# Reading a Nanobody Interface on a Phosphomevalonate Dehydratase Small Subunit-Like Protein

An acidic glutamate, directly after an alanine and a methionine in the sequence, gives this target site its character: a charged residue next to greasy ones. The target is the bacterial phosphomevalonate dehydratase small subunit-like domain-containing protein, and the binder is a nanobody.

Target sequence: MERTYHCAKIAKGTAEAEALVSKDAVCFYLVVPETGELIERNHDINGKNVAGKILVMPSGKGSSVVQADGLYKLLMKGKHPAGLIVETADTVLVTAAVAMEIPMVHKVEPEFFSEIKDGDFVHMDATNGVITVKS

Starting nanobody: EVQLAESGGGLVEPGGSLRLSCAASGRTFSELAMGWGRQAPGKQRELVATITRAGVAFYVDSVKGRFTISRDNAKNTVYLQMNSLKPEDTAVYYCNARLSGGTGLGRQSWGQGTQVTVSS

Here is the predicted structure of the unmutated complex.
């Protein structure tokens, strides 16, 4: 079954991958660049791997160059997410996603967040503001 | 399909400079993110510099400040200017091309490589 949701573009492009769904905001500085594994005690997705996933999360967290540096180090190792779907966009993450050309969207129809499940296959078209979920 | 042809490698003394070139063909160059990787003997290939379609460059820490990646869309060419070379920079250098937005799992291509040797 396919479900389609409207959203708003932050950084253009398309991506297809399994969703990694986090209830907690993600700080990319706490993702191990060599593996893509998030290491943060008590975090919803602690121990999970962001590499090549479409990461669904409330927001990024942390401010300054340090958070953007975390995502940049992942990019240089090829362990960054394939795409980012957020409830709330912050300036640091937006700037990083645009500069690194990682597809990113926000303002997704609310039903998406209540219906998306970890591991669902997602086609994300940030350029046209469309998300398709296959479950 | 993208074809990549590297040139400009060679033997240089420590502290010296080299400029690598990579000519790309077979796909619209302006739609590609470009990069350079290297593989030293006994080590895994590592990406050392990338440049987005928009011209934004990223580097690994070990080369930041010494290497400069650039692109010339009119010539379908990406360059790597390598200054202040160290023996640790000795490797085969490979050109990389990919569609933007992916993790490297999507479509990407590597060239055949050009040898850079930094030796006193």
């Amino acid at each position: 079954m396919e479900r389609t949701y409207h959203c708003a573009k932050i950084a253009k492009g398309t991506a297809e991958a399994e969703a990694l769904v986090s209830k907690d905001a993600v700080c990319f500085y706490l993702v191990v660049p060599e593996t893509g594994e998030l290491i943060e005690r008590n975090h919803d997705i602690n121990g999970k791997n962001v590499a090549g996933k479409i990461l669904v999360m409330p927001s990024g967290k942390g401010s300054s160059v340090v958070q953007a540096d975390g995502l940049y180090k992942l990019l240089m190792k090829g362990k960054h997410p394939a795409g980012l779907i957020v409830e709330t966009a912050d300036t640091v993450l937006v700037t990083a996603a645009v500069a690194m050309e990682i597809p990113m969207v926000h303002k997704v129809e609310p039903e998406f967040f209540s219906e998306i499940k970890d591991g669902d296959f997602v086609h994300m078209d940030a350029t046209n503001g469309v998300i398709t979920v296959k479950s | 399909e993208v074809q990549l042809a590297e040139s400009g490698g060679g033997l240089v003394e420590p502290g010296g400079s080299l400029r690598l070139s990579c000519a790309a063909s077979g796909r619209t160059f302006s739609e590609l993110a470009m990069g350079w990787g290297r593989q030293a003997p006994g080590k895994q290939r590592e990406l050392v510099a990338t440049i987005t379609r928009a011209g934004v460059a990223f580097y690994v820490d070990s080369v930041k400040g010494r290497f400069t990646i650039s692109r010339d869309n009119a010539k379908n060419t990406v360059y790597l200017q390598m200054n202040s070379l160290k023996p640790e920079d000795t490797a085969v250098y490979y050109c990389n091309a990919r569609l933007s937005g992916g993790t490297g799992l999507g479509r990407q291509s590597w060239g055949q490589g050009t040898q850079v040797t930094v030796s006193s």

That glutamate is Glu101 of the target, and its neighbors are Ala99 and Met100. Nearby in the site are the helix residues Tyr72, Leu75 and Met76, and a strand running from Thr14 to Ala17. Numbering is sequential along each chain, not an antibody scheme.

At the start, the binder's second loop (CDR2) did most of the work. Arg53 formed a salt bridge with Glu101, Phe58 packed against Tyr72, Leu75, Ala99 and Met100, and Thr50 touched Met76. From the third loop (CDR3), Thr103 reached Gly52 and Ala82.

Each round tried two mutations on the baseline, the best design so far. Both the structures and their rankings came from computer models, which scored predicted interfaces; nothing here was measured in a laboratory.

## Round 1: p.Thr52Ala and p.Arg53Trp

These mutations changed two neighboring CDR2 residues. The predicted binding ranked worse than the baseline, which stayed as it was. In the baseline, Thr52 packed against Glu101, while Arg53 held the same residue through a salt bridge and a backbone hydrogen bond. The model gave no reliable placement for the variant, so its new contacts can't be read. Losing the positive charge opposite an acidic residue probably hurt, though Arg53 also sat near the target's like-charged Lys12.

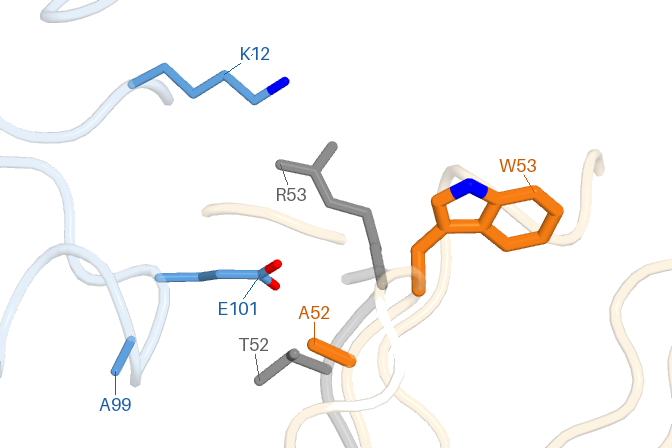
Binder mutations p.Arg53Trp and p.Thr52Ala near the target's Lys12, Ala99 and Glu101, with the old side chains gray, the new ones orange and the target blue. These views use one predicted model apiece and draw its polar contacts as dashes; the text follows the consensus of the predictions, so the two can differ.

## Round 2: p.Thr52Gln and p.Leu105Phe

One mutation returned to CDR2 position 52, and the other fell in CDR3. Together they scored far above the baseline in predicted binding, and this design became the new baseline. Gln52 kept Thr52's packing on Glu101 and added a side-chain hydrogen bond to the backbone of Met100. Leu105 had only grazed Gly52, whereas Phe105 packed against Gly52, His80, Pro81 and Ala82. Binder Leu47 also gained contact with Met76. Glutamine's longer polar side chain may have helped, but the round can't divide the credit.

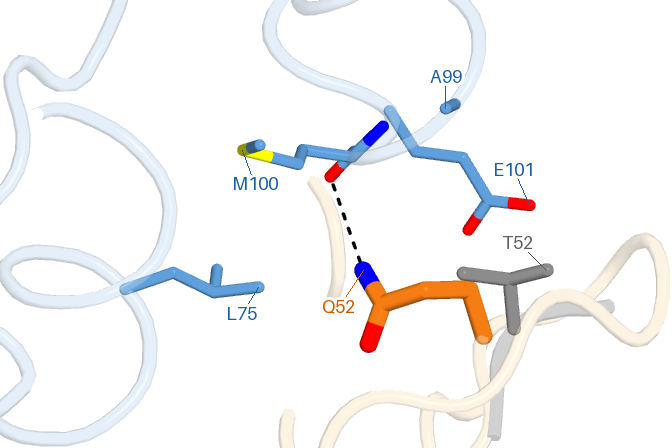
The p.Thr52Gln mutation beside target residues Leu75, Ala99, Met100 and Glu101.

## Round 3: p.Thr50Leu and p.Gly106Phe

Here a CDR2 threonine and a CDR3 glycine both gave way to hydrophobic residues. The pair ranked better than the baseline in the predictions and was carried forward. Thr50 had packed on Met76 alone; Leu50 covered both Leu75 and Met76. Gly106 had made no lasting contact, while Phe106 packed against Gly52, Gly78, His80 and Ala82. Added hydrophobic surface is a likely reason, with either mutation a possible contributor.

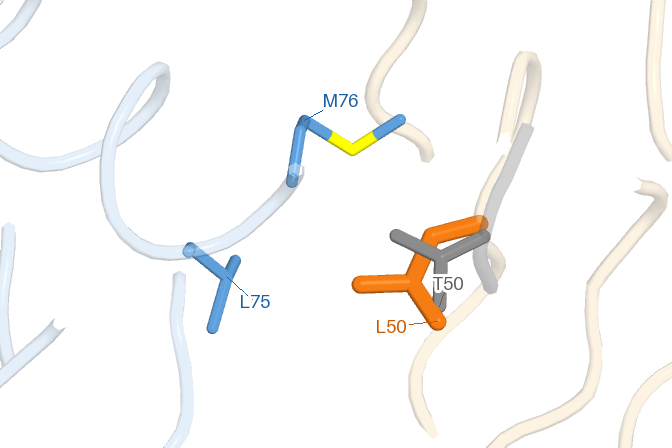
The p.Thr50Leu mutation facing the target's Leu75 and Met76.

## Round 4: p.Gln52Asn and p.Gly102Leu

This round shortened the CDR2 glutamine and put a bulky side chain on a CDR3 glycine. Predicted binding scored far below the baseline, which was kept. Gln52 had bonded to Met100's backbone and packed on Glu101; Gly102 had only brushed Thr14, Ala15, Ala82, Glu101 and Pro103. No dependable pose emerged for the variant. Asparagine has the same amide group on a shorter arm, so lost reach is one possible reason, but the leucine could equally be to blame.

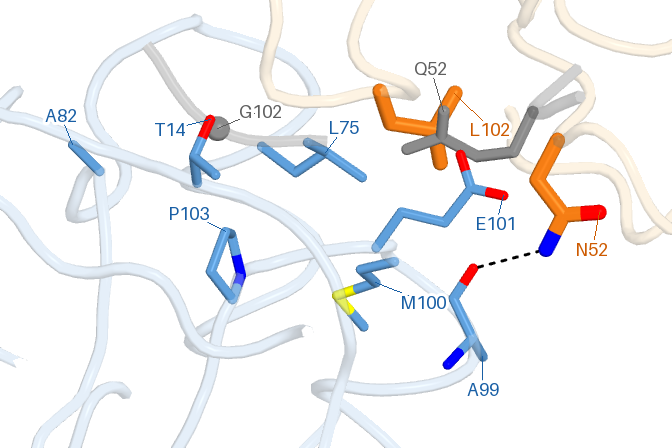
Mutations p.Gln52Asn and p.Gly102Leu, with target residues Thr14, Leu75, Ala82, Ala99, Met100, Glu101 and Pro103.

## Round 5: p.Phe58Thr and p.Gly101Ser

The first mutation replaced CDR2's aromatic Phe58, and the second added a small polar side chain in CDR3. The design ranked far worse than the baseline by prediction and was dropped. Phe58 had packed against Tyr72, Leu75, Ala99 and Met100; Thr58 kept Tyr72, picked up Met76 and lost the other three. Position 101 made only glancing contact before and after. The smaller, more polar threonine probably suited this greasy surface poorly.

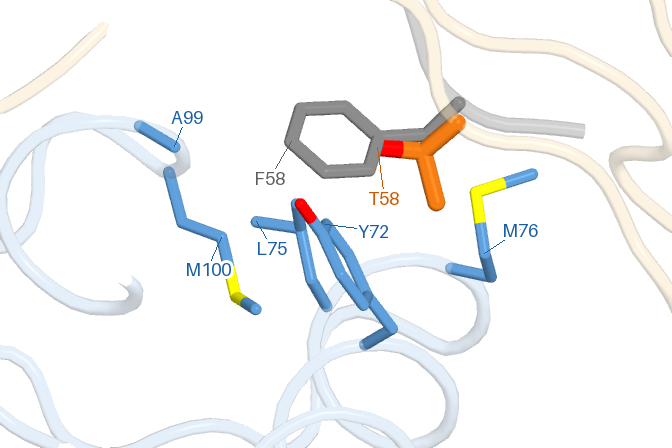
The p.Phe58Thr mutation among target residues Tyr72, Leu75, Met76, Ala99 and Met100.

## Round 6: p.Phe58Leu and p.Phe106Trp

Both mutations swapped a phenylalanine for another hydrophobic residue, one in CDR2 and one in CDR3. Even so, the predicted binding fell far below the baseline, which stood. Leu58 still packed on Tyr72 and Leu75 but lost Ala99 and Met100. Trp106 kept His80 and gave up Gly52, Gly78 and Ala82. Leucine is smaller than phenylalanine and not aromatic, which may explain part of the drop; the tryptophan's share is unknown.

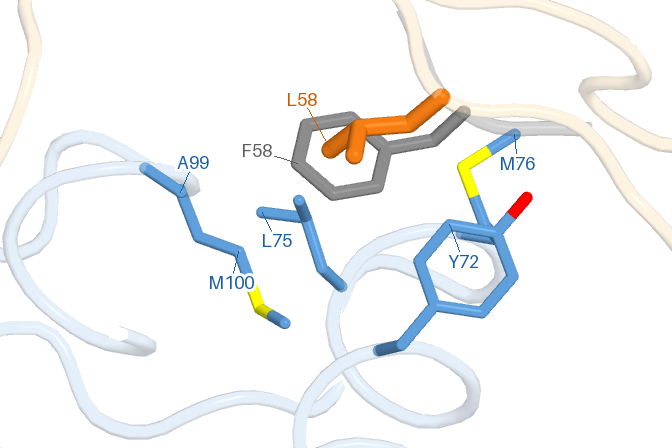
The p.Phe58Leu mutation beside the target's Tyr72, Leu75, Met76, Ala99 and Met100.

## Round 7: p.Arg98Ser and p.Gly102Ser

Two CDR3 positions became serine. This version scored far below the baseline in predicted binding, so nothing carried over. Arg98 had only skimmed Leu75, and Gly102 had touched several residues just as lightly. The variant was modelled in a different pose, with Ser98 near Thr95 and Ala99 and Ser102 near Tyr72. Such slight baseline contacts don't explain so large a loss.

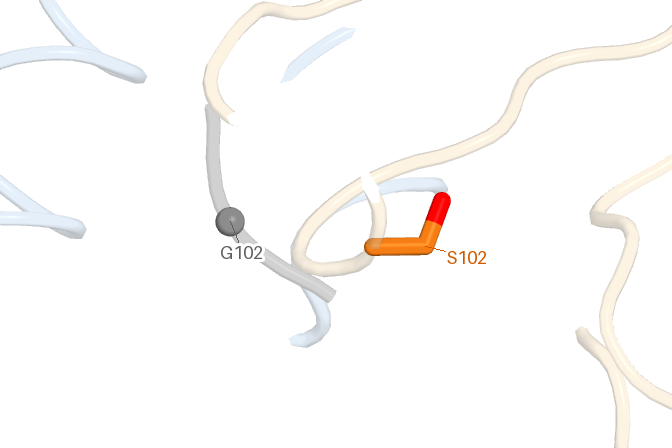
The p.Gly102Ser mutation, with the old binder laid onto the new pose and no target residue close enough to be drawn.

## Round 8: p.Gln52His and p.Ala54Asp

Both mutations lay in CDR2, one exchanging glutamine for histidine and the other introducing a negative charge. The predictions ranked the pair far worse, and the baseline was unchanged. Gln52 had bonded to Met100's backbone and packed on Glu101, while Ala54 had offered Glu101 a backbone hydrogen bond. The variant's placement was too uncertain to interpret. An aspartate close to the acidic Glu101 would be expected to repel it, though His52 may also have contributed.

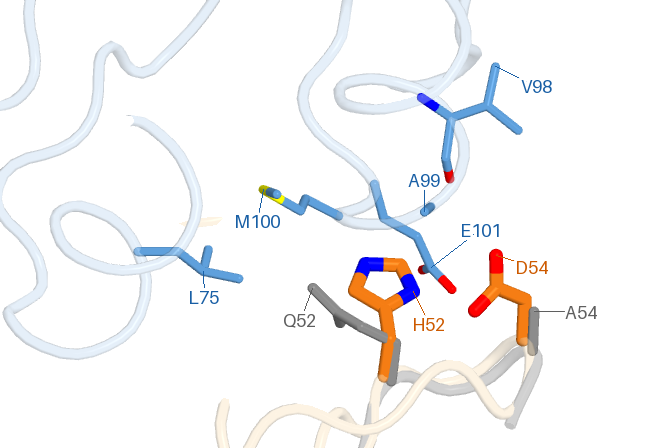
Mutations p.Gln52His and p.Ala54Asp, with the target's Leu75, Val98, Ala99, Met100 and Glu101.

## Round 9: p.Tyr59Glu and p.Gly102Ile

A CDR2 tyrosine became acidic, and a CDR3 glycine gained a branched hydrophobic side chain. Predicted binding again scored far below the baseline, which remained in place. Tyr59 had held Tyr72 through its own backbone, and Gly102 had made only passing contacts. With no trustworthy pose for the variant, the contacts leave the result unexplained, particularly since a backbone bond doesn't depend directly on the side chain that was replaced.

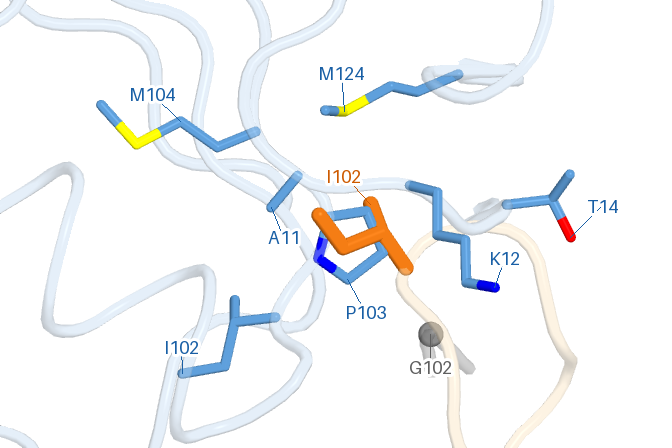
The p.Gly102Ile mutation near target residues Ala11, Lys12, Thr14, Ile102, Pro103, Met104 and Met124.

## Round 10: p.Thr103Leu and p.Phe106Ser

In CDR3, a polar residue turned hydrophobic and an aromatic one turned small and polar. The result ranked worse than the baseline in the modelled scores and was set aside. Thr103's side chain had bonded to the backbone of Glu16; Leu103 merely brushed that residue. Ser106 lost all of Phe106's packing, although neighboring Phe105 gained contact with Gly78. Leucine's side chain cannot form hydrogen bonds, which plausibly accounts for some of the loss.

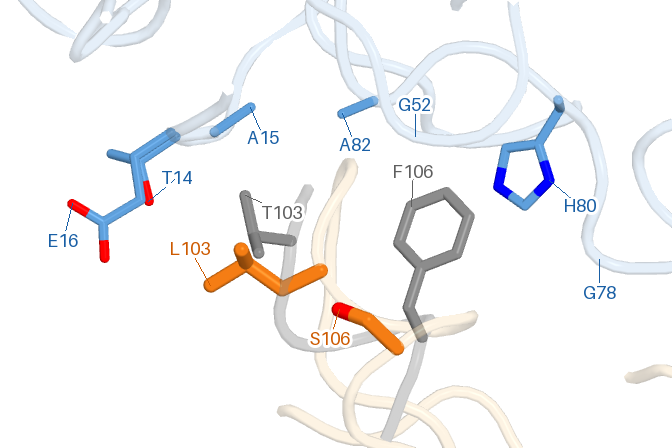
Mutations p.Phe106Ser and p.Thr103Leu around the target's Thr14, Ala15, Glu16, Gly52, Gly78, His80 and Ala82.

## Round 11: p.Gly101Asn and p.Gly102Leu

Adjacent CDR3 glycines both received larger side chains. Their predicted binding ranked worse, leaving the baseline where it was. Asn101 lightly touched Thr14, Ala15, Glu16 and Ala82, and Leu102 did the same with Glu16. Neither glycine had made a firm contact beforehand, so the contacts alone don't account for the decline.

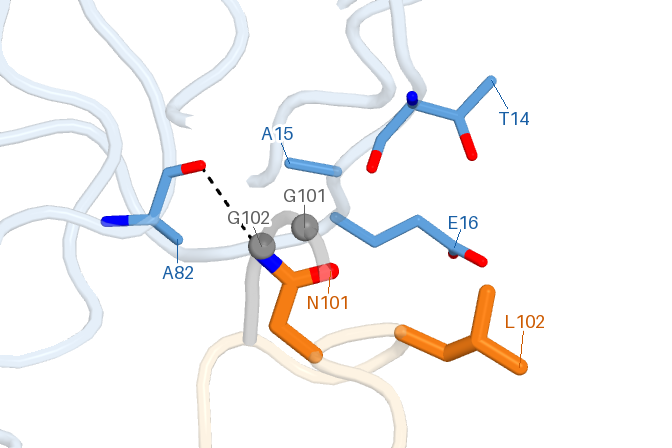
Mutations p.Gly102Leu and p.Gly101Asn, with the old binder laid onto the new pose near the target's Thr14, Ala15, Glu16 and Ala82.

## Round 12: p.Phe58Leu and p.Phe106Met

Leucine came back at CDR2 position 58, this time with methionine at CDR3 position 106. The design scored far below the baseline in predicted binding and went no further. Leu58 again kept Tyr72 and Leu75 but not Ala99 or Met100. Met106 held no lasting contact, in place of Phe106's packing on Gly52, Gly78, His80 and Ala82. The loss of two aromatic rings may have mattered, but their effects can't be separated.

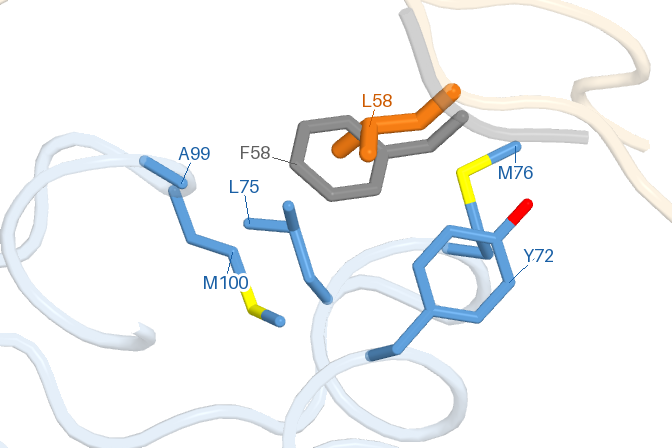
The p.Phe58Leu mutation against target residues Tyr72, Leu75, Met76, Ala99 and Met100.

## Round 13: p.Leu32Phe and p.Phe105Gly

One mutation enlarged a CDR1 residue, and the other removed the CDR3 phenylalanine introduced in round 2. The pair ranked better than the baseline in the predictions and became the new baseline. Position 32 made no steady target contact with either residue. Phe105 had packed on Leu75 and His80, whereas Gly105 only grazed Ala15 and Ala82. Elsewhere, Thr103 gained a hydrogen bond to Glu16. Glycine's flexibility may have let CDR3 settle differently, but the contacts don't prove it.

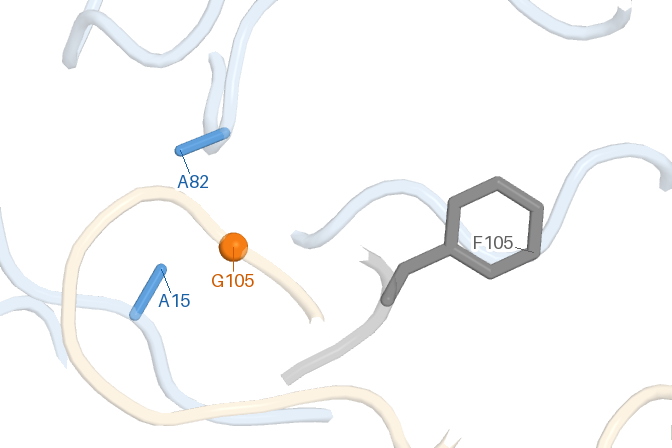
The p.Phe105Gly mutation, with the old binder laid onto the new pose near the target's Ala15 and Ala82.

## Round 14: p.Thr103Asn and p.Gly104Tyr

These CDR3 mutations affected two neighbors that both bonded to Glu16 in the new baseline. Predicted binding ranked worse, and that baseline held. Asn103 only brushed Glu16, losing Thr103's hydrogen bond. Tyr104 preserved the backbone-to-backbone bond that Gly104 had made with Glu16 and added packing on Phe121. The extra aromatic contact apparently didn't make up for what was lost.

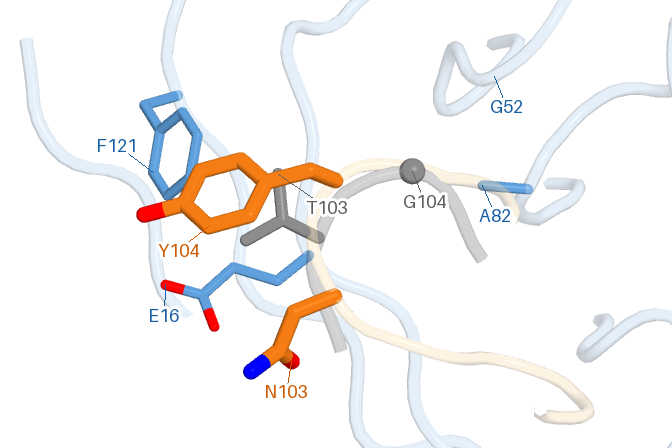
Mutations p.Gly104Tyr and p.Thr103Asn near target residues Glu16, Gly52, Ala82 and Phe121.

## Round 15: p.Gly102Tyr and p.Thr103Arg

Two larger side chains entered CDR3 side by side. The predicted score was about level with the baseline, which was retained. Gly102's backbone-to-backbone bond with Glu16 faded to a light touch, and Thr103's bond to the same residue disappeared. Arg103 packed on Phe121 instead, while Arg53 no longer packed on Glu101. The new contact may have offset the losses.

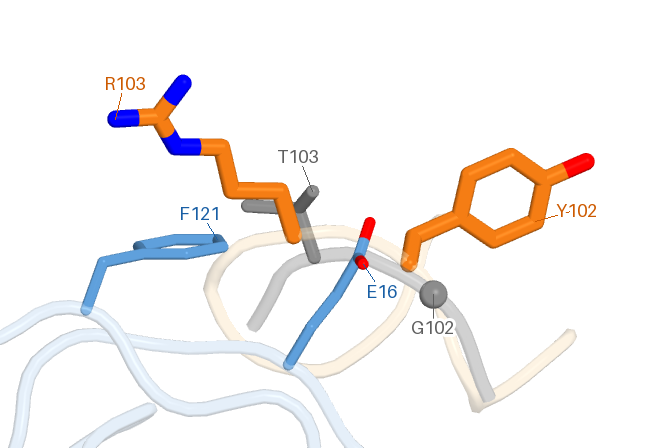
Mutations p.Thr103Arg and p.Gly102Tyr beside the target's Glu16 and Phe121.

## Round 16: p.Arg98Leu and p.Gly102Tyr

Tyrosine returned at position 102, now paired with a hydrophobic replacement for CDR3's Arg98. By prediction the design ranked worse than the baseline and was not adopted. Arg98's side chain had bonded to Leu75's backbone. In the variant's altered pose, Leu98 packed on Thr95 and Ala99, and Tyr102 made a backbone hydrogen bond to Tyr72. Leucine could not replace arginine's hydrogen bond, a likely part of the cost.

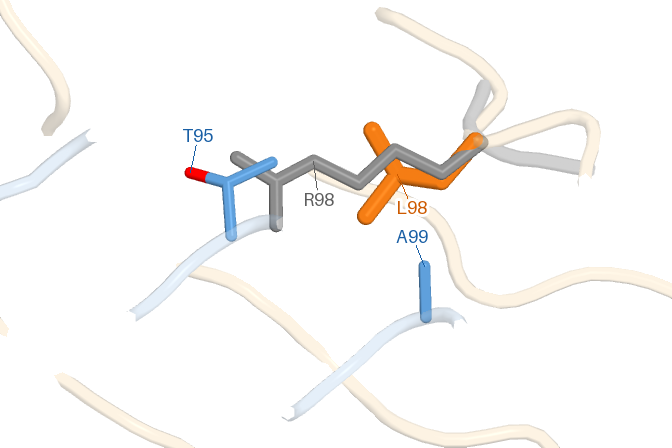
The p.Arg98Leu mutation, with the old binder laid onto the new pose near the target's Thr95 and Ala99.

## Round 17: p.Phe58Val and p.Arg98Phe

This round trimmed the CDR2 phenylalanine and put an aromatic residue in place of CDR3's arginine. It scored far below the baseline in predicted binding and was discarded. Phe58 had packed on Tyr72, Leu75, Ala99 and Met100, and Arg98 had bonded to Leu75's backbone. The model could not place the variant with confidence. Valine offers less hydrophobic surface than phenylalanine, one probable factor among the two changes.

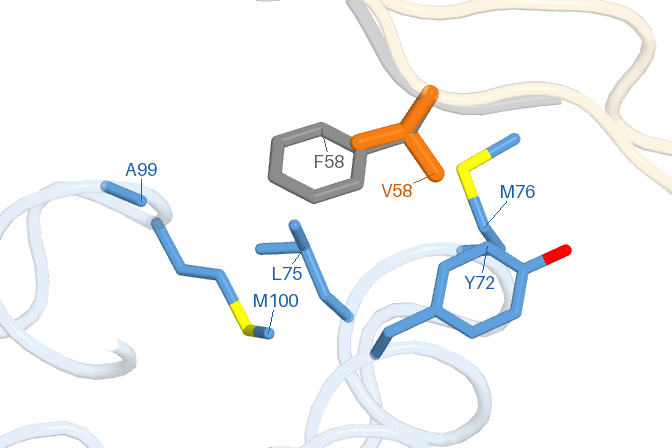
The p.Phe58Val mutation laid onto the earlier pose near the target's Tyr72, Leu75, Met76, Ala99 and Met100.

## Round 18: p.Ala54Gly and p.Arg98Ala

Both mutations cut a side chain back, in CDR2 and CDR3. The predicted binding ranked far worse, so the baseline again survived. Ala54's backbone hydrogen bond to Glu101 vanished, and Ala98 only skimmed Thr95 and Ala99 where Arg98 had bonded to Leu75's backbone. The binder also adopted a different pose. Alanine's side chain cannot form that hydrogen bond, but the shift in pose blurs any single explanation.

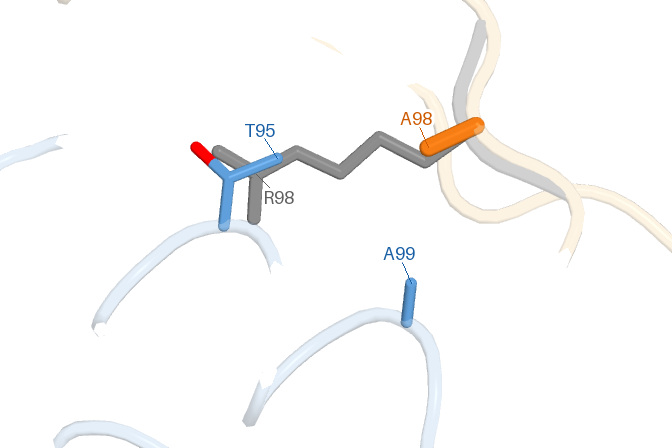
The p.Arg98Ala mutation, with the old binder laid onto the new pose near the target's Thr95 and Ala99.

## The design that came out ahead

The round 13 design finished as the overall best, ranking far better than the starting nanobody in predicted binding. Its modelled interface was a confident one.

Final nanobody: EVQLAESGGGLVEPGGSLRLSCAASGRTFSEFAMGWGRQAPGKQRELVALIQRAGVAFYVDSVKGRFTISRDNAKNTVYLQMNSLKPEDTAVYYCNARLSGGTGGFRQSWGQGTQVTVSS

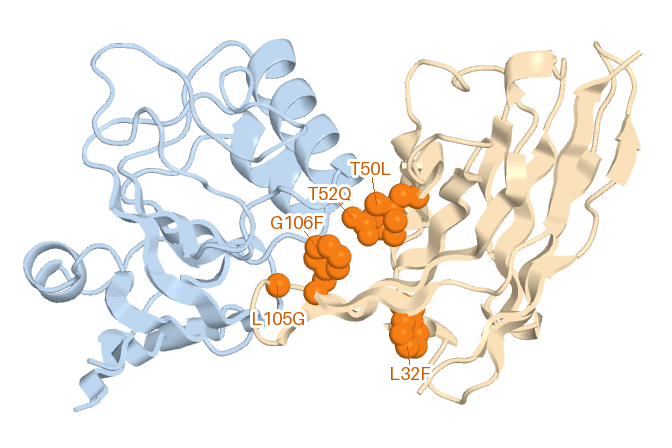
The whole final complex, with the target pale blue, the binder pale orange and the side chains that differ from the start as orange spheres.

## What this target wants from a binder

The predictions favor a CDR2 that meets the greasy helix residues and Glu101 together. Phe58 was the clearest anchor: threonine, valine and leucine, the last tried twice, all ranked far worse there, though always beside a second mutation. A large aromatic side chain is the safest choice. Leucine at 50 suited Leu75 and Met76. At 52, glutamine was favored over threonine, while alanine, asparagine and histidine each appeared in designs that fell behind.

Around Glu101, the models favor keeping Arg53 for its positive charge and a small alanine at 54, and avoiding added negative charge. Tyr59 is best left alone, although its single test doesn't show why.

In CDR3, Arg98 seems worth keeping, since serine, leucine, phenylalanine and alanine all came in paired designs that ranked below the baseline. Phe106 likewise outlasted tryptophan, serine and methionine, and in the final model it packed on Gly78 and His80. Near Glu16, the predictions favor Thr103 with glycines at 101, 102 and 104. Bulk there usually accompanied a decline, but tyrosine at 102 with arginine at 103 held level, so that stretch isn't closed to larger residues.

Position 105 carries a caution. Phenylalanine arrived with a large gain, yet glycine later replaced it in a better-ranked design. More contact isn't always better, and because every round paired two mutations, these lessons are best treated as strong hints to test one at a time.